Side-chain replacements in a nanobody modelled against a Frankiaceae SnoaL-like protein

The starting design was a nanobody (VHH) of 112 residues, placed against a SnoaL-like domain-containing protein from Frankiaceae mainly through its CDR2 and CDR3 loops. All structures and outcomes described here were predicted by a model, and none was measured in an experiment.

Target sequence, possibly one domain of the full protein: MTPPTDDAAELIHLSAVYALKMSQGDVHHIMEHVFTPDGSYSAFGDTYGLADWPRLVEAAPKGLFLTGAPVLDIDGDSGTGEVPLLFIDQTNHRMRMGWYSDTYRRTEAGWRLVTRKMTFLRRHGGADSGIPHDPNRPAPTVRG

Starting nanobody sequence: EVQLVESGGGLVQAGGSLRLSCVASGIDFSEAILAWYRQPPGNERDWVATIIRDFTSYADSVKGRFTVSRDNAKNTLYLQMNSLEPEDTATYYCWDFDYDIWGQGTLVTVSS

In silico complex, binder last:
Amino acid sequence: MTPPTDDAAELIHLSAVYALKMSQGDVHHIMEHVFTPDGSYSAFGDTYGLADWPRLVEAAPKGLFLTGAPVLDIDGDSGTGEVPLLFIDQTNHRMRMGWYSDTYRRTEAGWRLVTRKMTFLRRHGGADSGIPHDPNRPAPTVRG
Amino acid sequence: EVQLVESGGGLVQAGGSLRLSCVASGIDFSEAILAWYRQPPGNERDWVATIIRDFTSYADSVKGRFTVSRDNAKNTLYLQMNSLEPEDTATYYCWDFDYDIWGQGTLVTVSS
């Protein structure tokens, strides 16, 4: 028996574990305990399965991942979530902001993250997956 | 002031090679997420390659022919283009992820 509040609490915890383990650099824990084996992460215009995702994380800046409470939609053994993110770079304290769009699946081991897509909130107010400013939007004002 | 300045474009015969440079200033270059895009005449800008430290990824159309690299001591991003085809003719731009800014572009013309 799986009450709806148990499902939501488990998914809130799963999201928190991801953020904490990313901040601690424990990519192996995320691969083993957070993602499904067929899981993927999407950012920078591309999608990375678990064979490639650790190399992306190792190359990426290190820092603190802060997530807000997920906005969840749970339907049986499947779910989706929208999760605010603030990342703070540990070396220069610059921020990257946005949200994750997640899909989840209940497995024999509990709920797991199937897909996670990052959307970055830009300095000029637009949002994208880590691709350049859309020329059909107002141009950024930060160039010399 | 944040600036990206591309250079190294020019006219080259099909099958030839060319190396583009992008010199960056006003950014934390060693930590930057950088990319090359290109805009063929009369078309929209297309992604070419991205580099995050030593992680690289490429558009299918350039895999095996183009190599993106960086020299952190010189604050310079490179694009080595080999086995050039007329379809590679475009203005090439470097781009910084964090500032969402472009350089001025450098024109590459590949003649058949």
């Amino acid at each position: 028996m799986t009450p709806p509040t148990d499902d939501a609490a488990e998914l809130i915890h799963l999201s928190a574990v991801y953020a904490l383990k990313m901040s601690q650099g424990d990519v192996h824990h995320i691969m083993e305990h957070v993602f499904t084996p067929d899981g993927s992460y999407s950012a920078f215009g591309d999608t990375y399965g678990l064979a490639d995702w650790p190399r992306l994380v190792e190359a990426a800046p290190k820092g603190l991942f802060l997530t807000g409470a997920p906005v969840l939609d749970i339907d049986g053994d499947s779910g989706t979530g929208e999760v605010p993110l603030l990342f703070i770079d540990q070396t220069n304290h610059r921020m990257r902001m946005g949200w994750y769009s997640d899909t989840y699946r209940r497995t024999e081991a509990g709920w797991r993250l199937v897909t996670r897509k990052m959307t970055f909130l830009r300095r000029h107010g637009g949002a994208d997956s880590g691709i350049p400013h859309d020329p059909n939007r107002p141009a950024p004002t930060v160039r010399g | 002031e944040v600036q990206l300045v591309e250079s190294g474009g020019g006219l080259v015969q099909a099958g030839g090679s060319l190396r583009l440079s992008c010199v960056a200033s006003g950014i934390d270059f060693s930590e930057a997420i950088l990319a090359w895009y290109r805009q063929p005449p009369g078309n929209e800008r297309d992604w070419v390659a991205t580099i995050i430290r030593d992680f690289t990824s490429y558009a299918d159309s350039v895999k095996g022919r183009f190599t993106v690299s960086r020299d952190n001591a010189k604050n310079t991003l490179y694009l080595q283009m080999n086995s050039l085809e007329p379809e590679d003719t475009a203005t090439y731009y470097c781009w910084d992820f964090d500032y969402d800014i472009w350089g001025q572009g450098t024109l590459v013309t590949v003649s058949s």

Residues are numbered sequentially along each chain, without an antibody numbering scheme. The binder's I33, in CDR1, and I52, in CDR2, both rested on target F44. Binder I52, R53 and F55 met A59 in a target helix, and F55 also covered the target's Y48, R55 and L56. In CDR3, F97 lay against the target's F44, R96, F120, R122 and G130, while D98, Y99 and D100 made polar contacts with target R96, R94 and H124, respectively. Binder Y37, W95 and W102 gathered around target P132.

Each trial replaced binder residues in the best design so far, called the reference, and was judged against it.

Trial 1 combined R53->I, F55->Y and I101->Y, and the calculation showed no preference between variant and reference. Binder I53 kept the contact with target A59, added P61 and removed a positive charge from beside target K62. Binder Y55 still covered the target's Y48, R55 and L56 but lost A59, and position 101 made no stable contact in either form. Small gains and losses may have cancelled, and the starting design remained the reference.

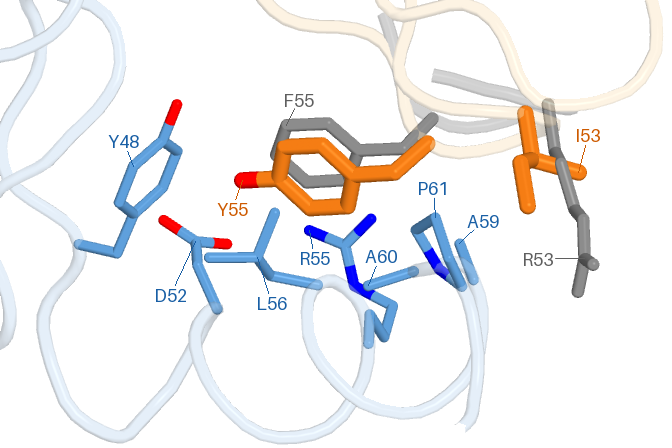
Binder F55->Y and R53->I near target Y48, R55, L56, A59 and P61, with old side chains in gray, new ones in orange and target residues in blue. Here and below, any dashes link polar atoms that lie close in one sampled model; the text counts only contacts that most of the models share.

In trial 2, I52->T was disfavored by the calculation. The isoleucine had bridged target F44 and A59, whereas the threonine variant could not be placed on the target with confidence. Threonine keeps a branched shape but is shorter and carries a hydroxyl, which probably suited this nonpolar site poorly.

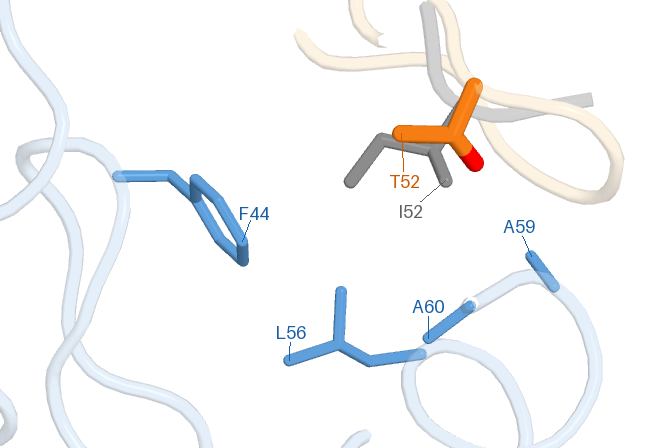
Binder I52->T laid onto the earlier design's pose, with target F44, L56, A59 and A60.

The replacement I33->G, in trial 3, was also disfavored. Glycine removed the side chain that had rested on target F44, and no reliable binding arrangement emerged. The lost nonpolar contact or a more flexible CDR1 could have been responsible.

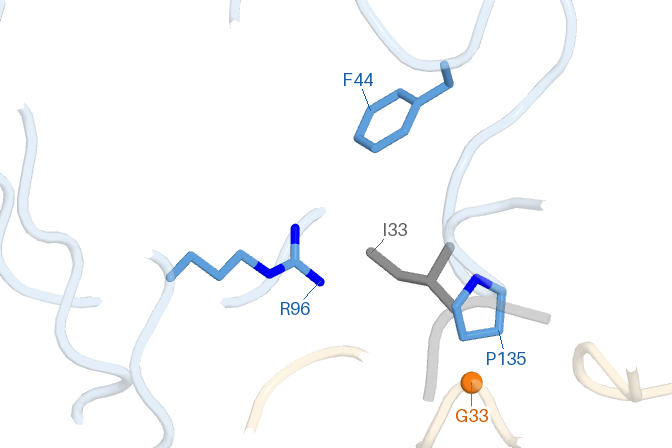
Binder I33->G with target F44, R96 and P135.

Trial 4 introduced S57->R in CDR2, which the calculation favored. The serine had made no lasting contact. The arginine formed salt bridges with target D46 and D52, hydrogen-bonded to the backbone of target T47 and lay against target Y48. Its length and positive charge appeared to bring an unused acidic patch within reach, and this variant became the reference.

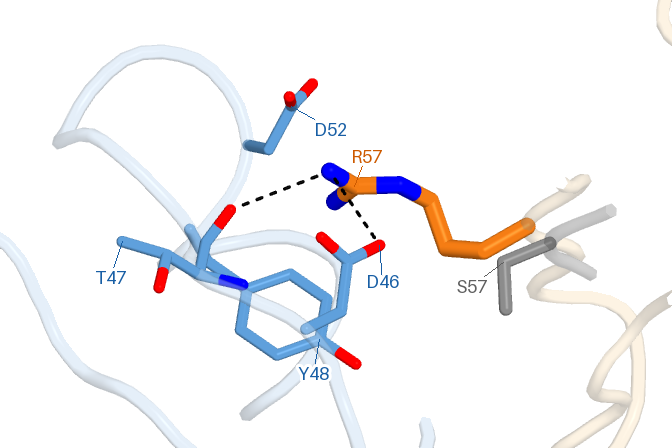
Binder S57->R with target D46, T47, Y48 and D52.

Trial 5 applied I52->T to the new reference, and it was strongly disfavored. Where isoleucine had joined target F44 and A59, threonine again left the complex without a dependable pose. The salt bridges available to binder R57 evidently could not make up for the change.

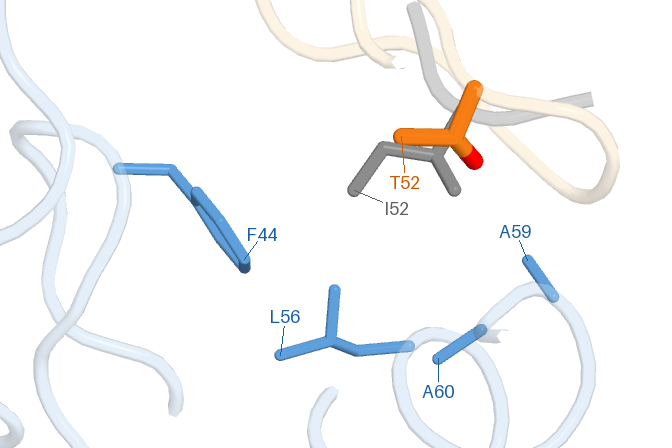
Binder I52->T superimposed on the earlier design's pose, beside target F44, L56, A59 and A60.

With D100->Q, in trial 6, the assessment was essentially unchanged. The aspartate had hydrogen-bonded to target H124 and the backbone of H133, but sat near the like charge of target D128. The neutral glutamine instead lay against target R122 and hydrogen-bonded to it. One set of polar contacts seemed about as good as the other, and D100 was retained.

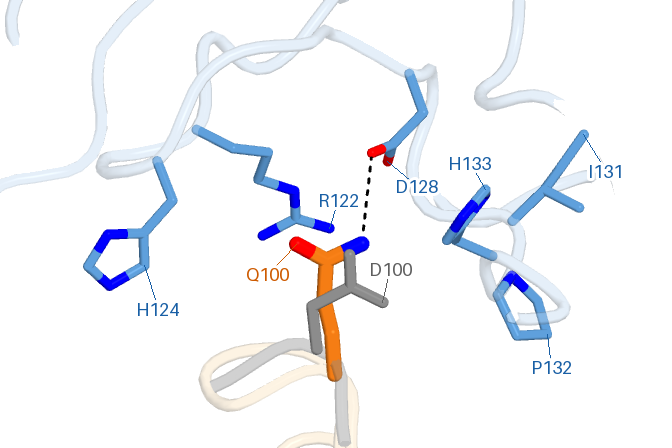
Binder D100->Q with target R122, H124, D128 and H133.

The calculation disfavored I33->Y in trial 7. The tyrosine kept target F44, reached A60 and P61, and hydrogen-bonded to target R96. The pose shifted, however, and although binder D100 gained a salt bridge with target R122, binder Y37, W95 and F97 lost their packing on target P132, I131 and G130, respectively. Taken with the glycine result, this suggested that position 33 suited a side chain of intermediate size.

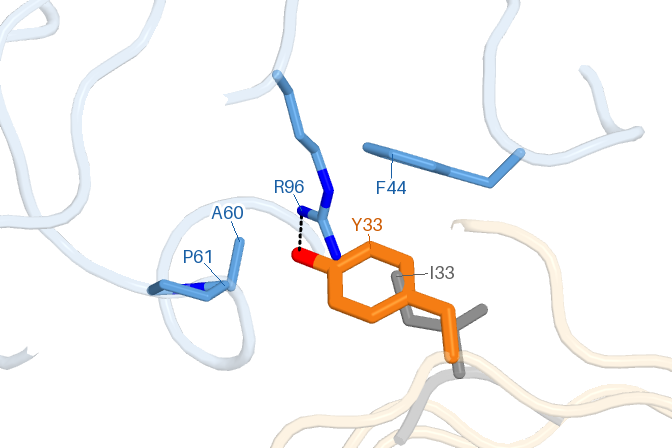
Binder I33->Y with target F44, A60, P61 and R96.

Trial 8 tested F55->N, which was heavily disfavored. The phenylalanine had spread across the target's Y48, R55, L56 and A59, and with asparagine no trustworthy pose was found. A small polar amide was presumably a poor substitute for a broad ring on this surface.

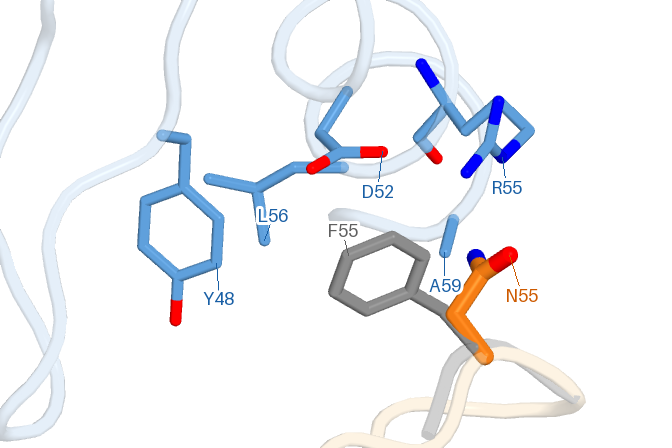
Binder F55->N laid onto the earlier design's pose, with target Y48, R55, L56 and A59.

At the same position, F55->K was disfavored in trial 9. The binder adopted a different pose, in which the lysine had no persistent contact with the target. Lysine lacks a flat face and would have brought a positive charge close to target R55. Since tyrosine had been tolerated within trial 1, an aromatic ring seemed to be what the site preferred.

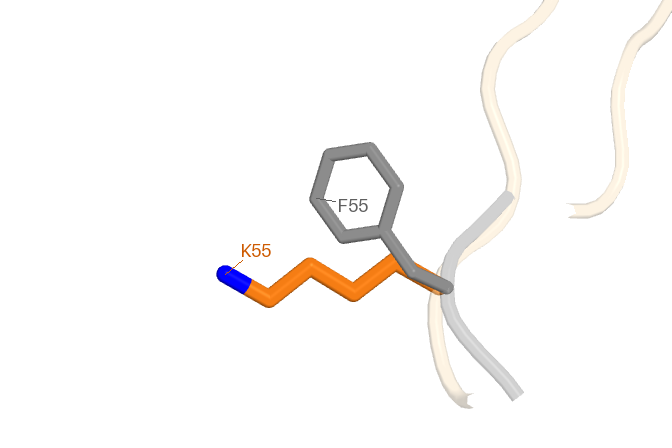
Binder F55->K with the old binder laid onto the new pose, and no target residue close enough to be drawn.

In trial 10, G26->I in CDR1 was disfavored. Neither residue made a steady contact with the target, and the only addition was binder E1 against target G144. The contacts did not explain the result, though a branched residue may have strained a loop shape that glycine allowed.

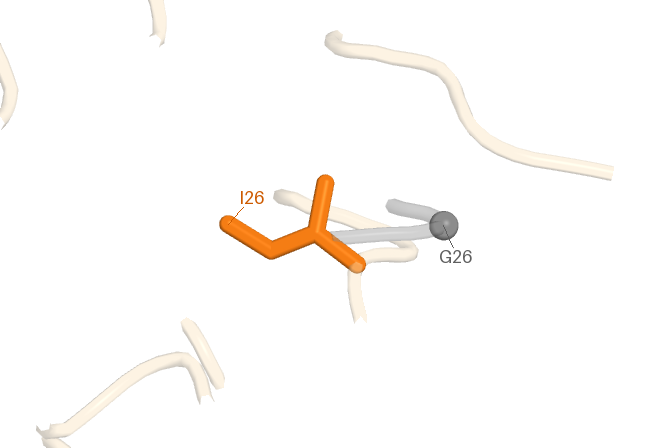
Binder G26->I, with no target residue near enough to be drawn.

Trial 11 made the replacement R57->L, and the calculation disfavored it. Leucine still lay against target Y48 but gave up the salt bridges with target D46 and D52 and the hydrogen bond to the T47 backbone. Binder D100 also lost its hydrogen bond to target H124. The advantage of arginine over both serine and leucine therefore probably lay in its charged, hydrogen-bonding tip.

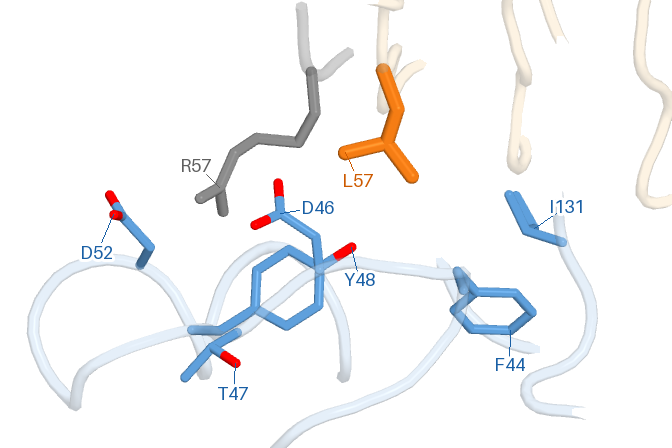
Binder R57->L with target D46, T47, Y48 and D52.

The replacement in trial 12, I52->A, was disfavored by a wide margin. The binder took up another pose, with the alanine against target P135 and away from F44 and A59. Alanine is nonpolar, so this result suggested that the site needed bulk as well as hydrophobic character.

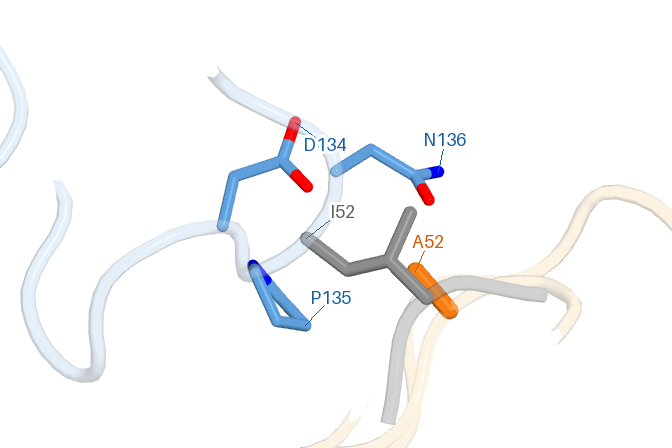
Binder I52->A with the old binder laid onto the new pose, near target D134, P135 and N136.

Trial 13 joined I33->Y, I52->T and F97->Y, a combination the calculation strongly disfavored. All three original residues had touched target F44, and the variant had no confidently predicted position. The first two replacements had each been disfavored alone, so nothing could be concluded about tyrosine at position 97.

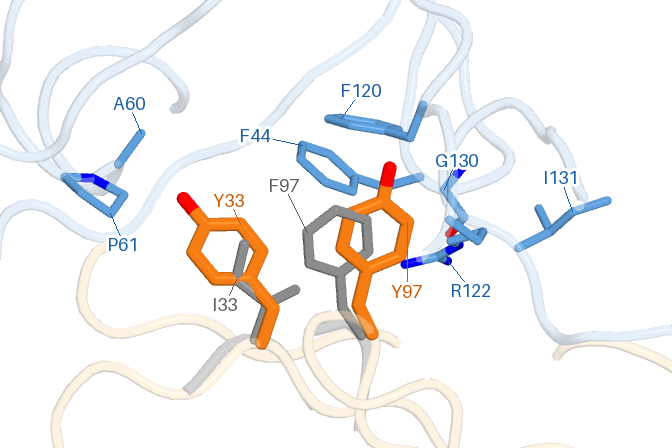
Binder F97->Y and I33->Y laid onto the earlier design's pose, with target F44, P61, F120 and R122.

In trial 14, F97->H was favored. Histidine preserved the packing on target F44, F120 and R122 and the backbone hydrogen bond to R122, and it added a further hydrogen bond to that arginine. Its contacts with target R96 and G130 lapsed, as did that of binder W95 with target I131. A smaller, polar ring plausibly suited a site bordered by both aromatic and charged residues. The variant became the reference.

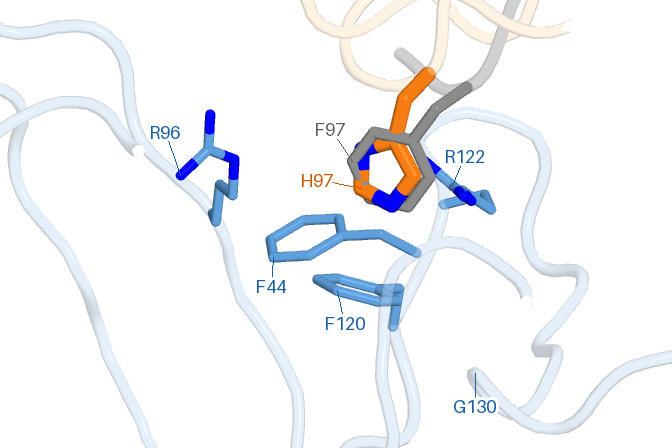
Binder F97->H with target F44, R96, F120, R122 and G130.

Trial 15 tested I52->P, which was sharply disfavored. Proline held neither target F44 nor A59, and binder R57 lost its packing on target Y48 and its salt bridge with target D52. Besides offering less reach than isoleucine, proline restricts the backbone and may have distorted CDR2.

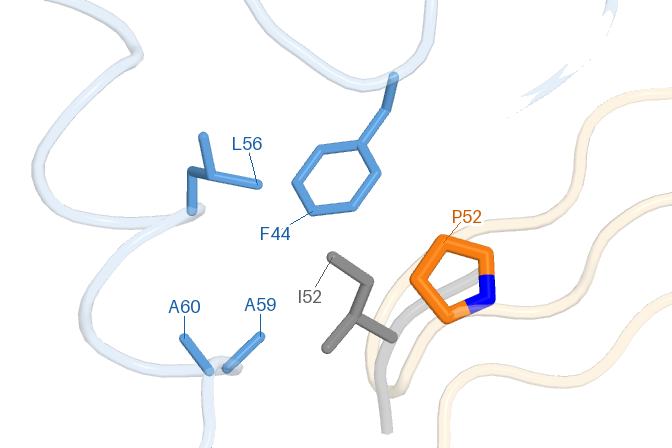
Binder I52->P with target F44, L56, A59 and A60.

Trial 16 brought together W95->Y, D98->Q and Y99->D in CDR3, and the calculation favored the set. Binder W95, which by then lay against target R122 and R137, gave way to a tyrosine that hydrogen-bonded to R122. Binder Q98 only grazed target R96, where the aspartate had formed a salt bridge. Binder D99 formed a salt bridge with target R94 in place of the tyrosine's hydrogen bond and packing. As the pose shifted, binder D100 gained a salt bridge with target R122 and binder H97 left target F120. The loop may have matched the target's arginines better overall, but no replacement could be credited individually. All three were carried into the new reference.

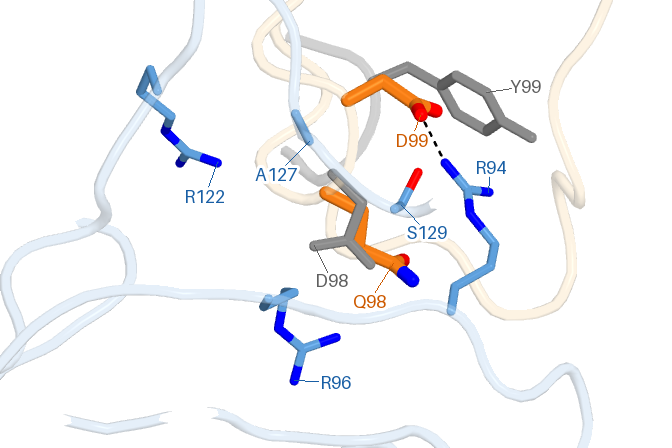
Binder D98->Q and Y99->D with target R94, R96 and R122.

In trial 17, I52->V, R53->L and F55->M were together strongly disfavored. Binder V52 touched target L56 instead of F44 and A59. Binder L53 rested on target A59 and removed the charge near target K62, while binder M55 met the target's D52 and R55 but no longer its Y48, L56 or A59. The shifted pose brought new contacts, including a salt bridge from binder D54 to target R55, but separated binder I33 from target P61 and binder W47 from target G45 and D46. Weaker packing at positions 52 and 55 would agree with earlier trials, although their effects were not separated here.

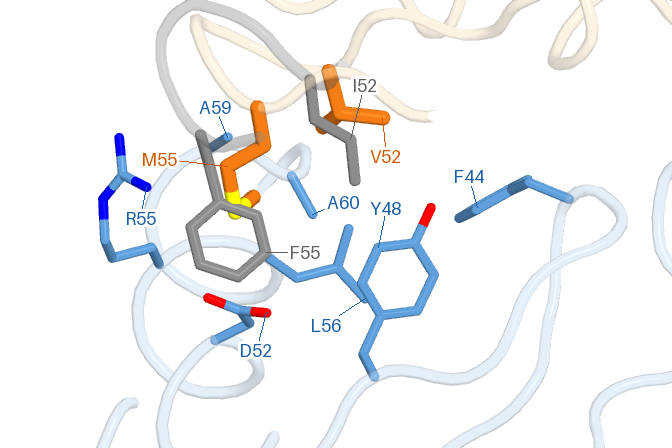
Binder F55->M and I52->V with target F44, Y48, R55, L56 and A59.

The calculation disfavored Y95->H in trial 18. The tyrosine had hydrogen-bonded to target R122, which the shorter histidine scarcely reached. The pose shifted, and binder H97 gained a hydrogen bond to R122 without restoring the design's standing. The reach of the tyrosine hydroxyl probably mattered in this arrangement.

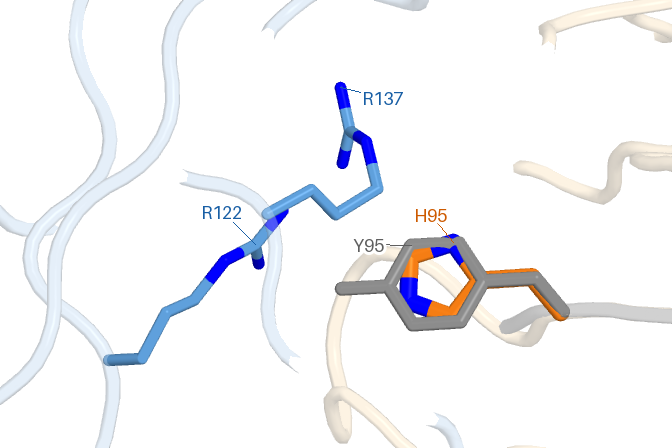
Binder Y95->H with the old binder laid onto the new pose, beside target R122 and R137.

The best design overall was that of trial 16, carrying S57->R, W95->Y, F97->H, D98->Q and Y99->D. The calculation favored it greatly over the start and predicted its interface with confidence.

Final nanobody sequence: EVQLVESGGGLVQAGGSLRLSCVASGIDFSEAILAWYRQPPGNERDWVATIIRDFTRYADSVKGRFTVSRDNAKNTLYLQMNSLEPEDTATYYCYDHQDDIWGQGTLVTVSS

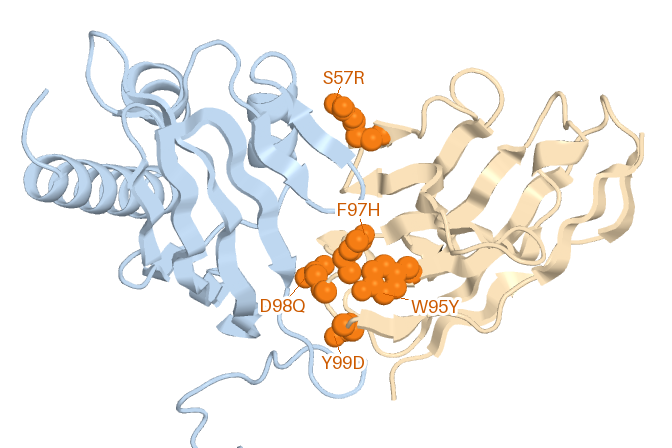
The whole final complex, with the target in pale blue, the binder in pale orange and the side chains that differ from the start as orange spheres.

Against this target, the predictions favored a nonpolar core with matched charges on either side. In the core, binder I33 and I52 covered target F44 and reached P61 and A59, respectively, while an aromatic ring at binder position 55 covered target Y48 and the adjoining helix. Binder W47 supported them by packing on target G45 and D46, and binder T50 by a hydrogen bond to the F44 backbone. On the acidic side, target D46 and D52 were best served by arginine at binder position 57. On the basic side, the predictions favored a polar CDR3, with binder Y95, H97 and D100 engaging target R122 and binder D99 paired with target R94, although the separate value of D99 was not established and glutamine had earlier been tolerated at position 100.

The predictions argued against shrinking binder I52 or making it polar or rigid, against glycine or tyrosine at position 33, and against exchanging the ring at position 55 for a small polar or positive side chain. They also disfavored leucine at 57, histidine at 95 and isoleucine in place of G26. New contacts did not in themselves improve a design, and the variants that disturbed the binder's packing between target F44 and A59 consistently fared poorly.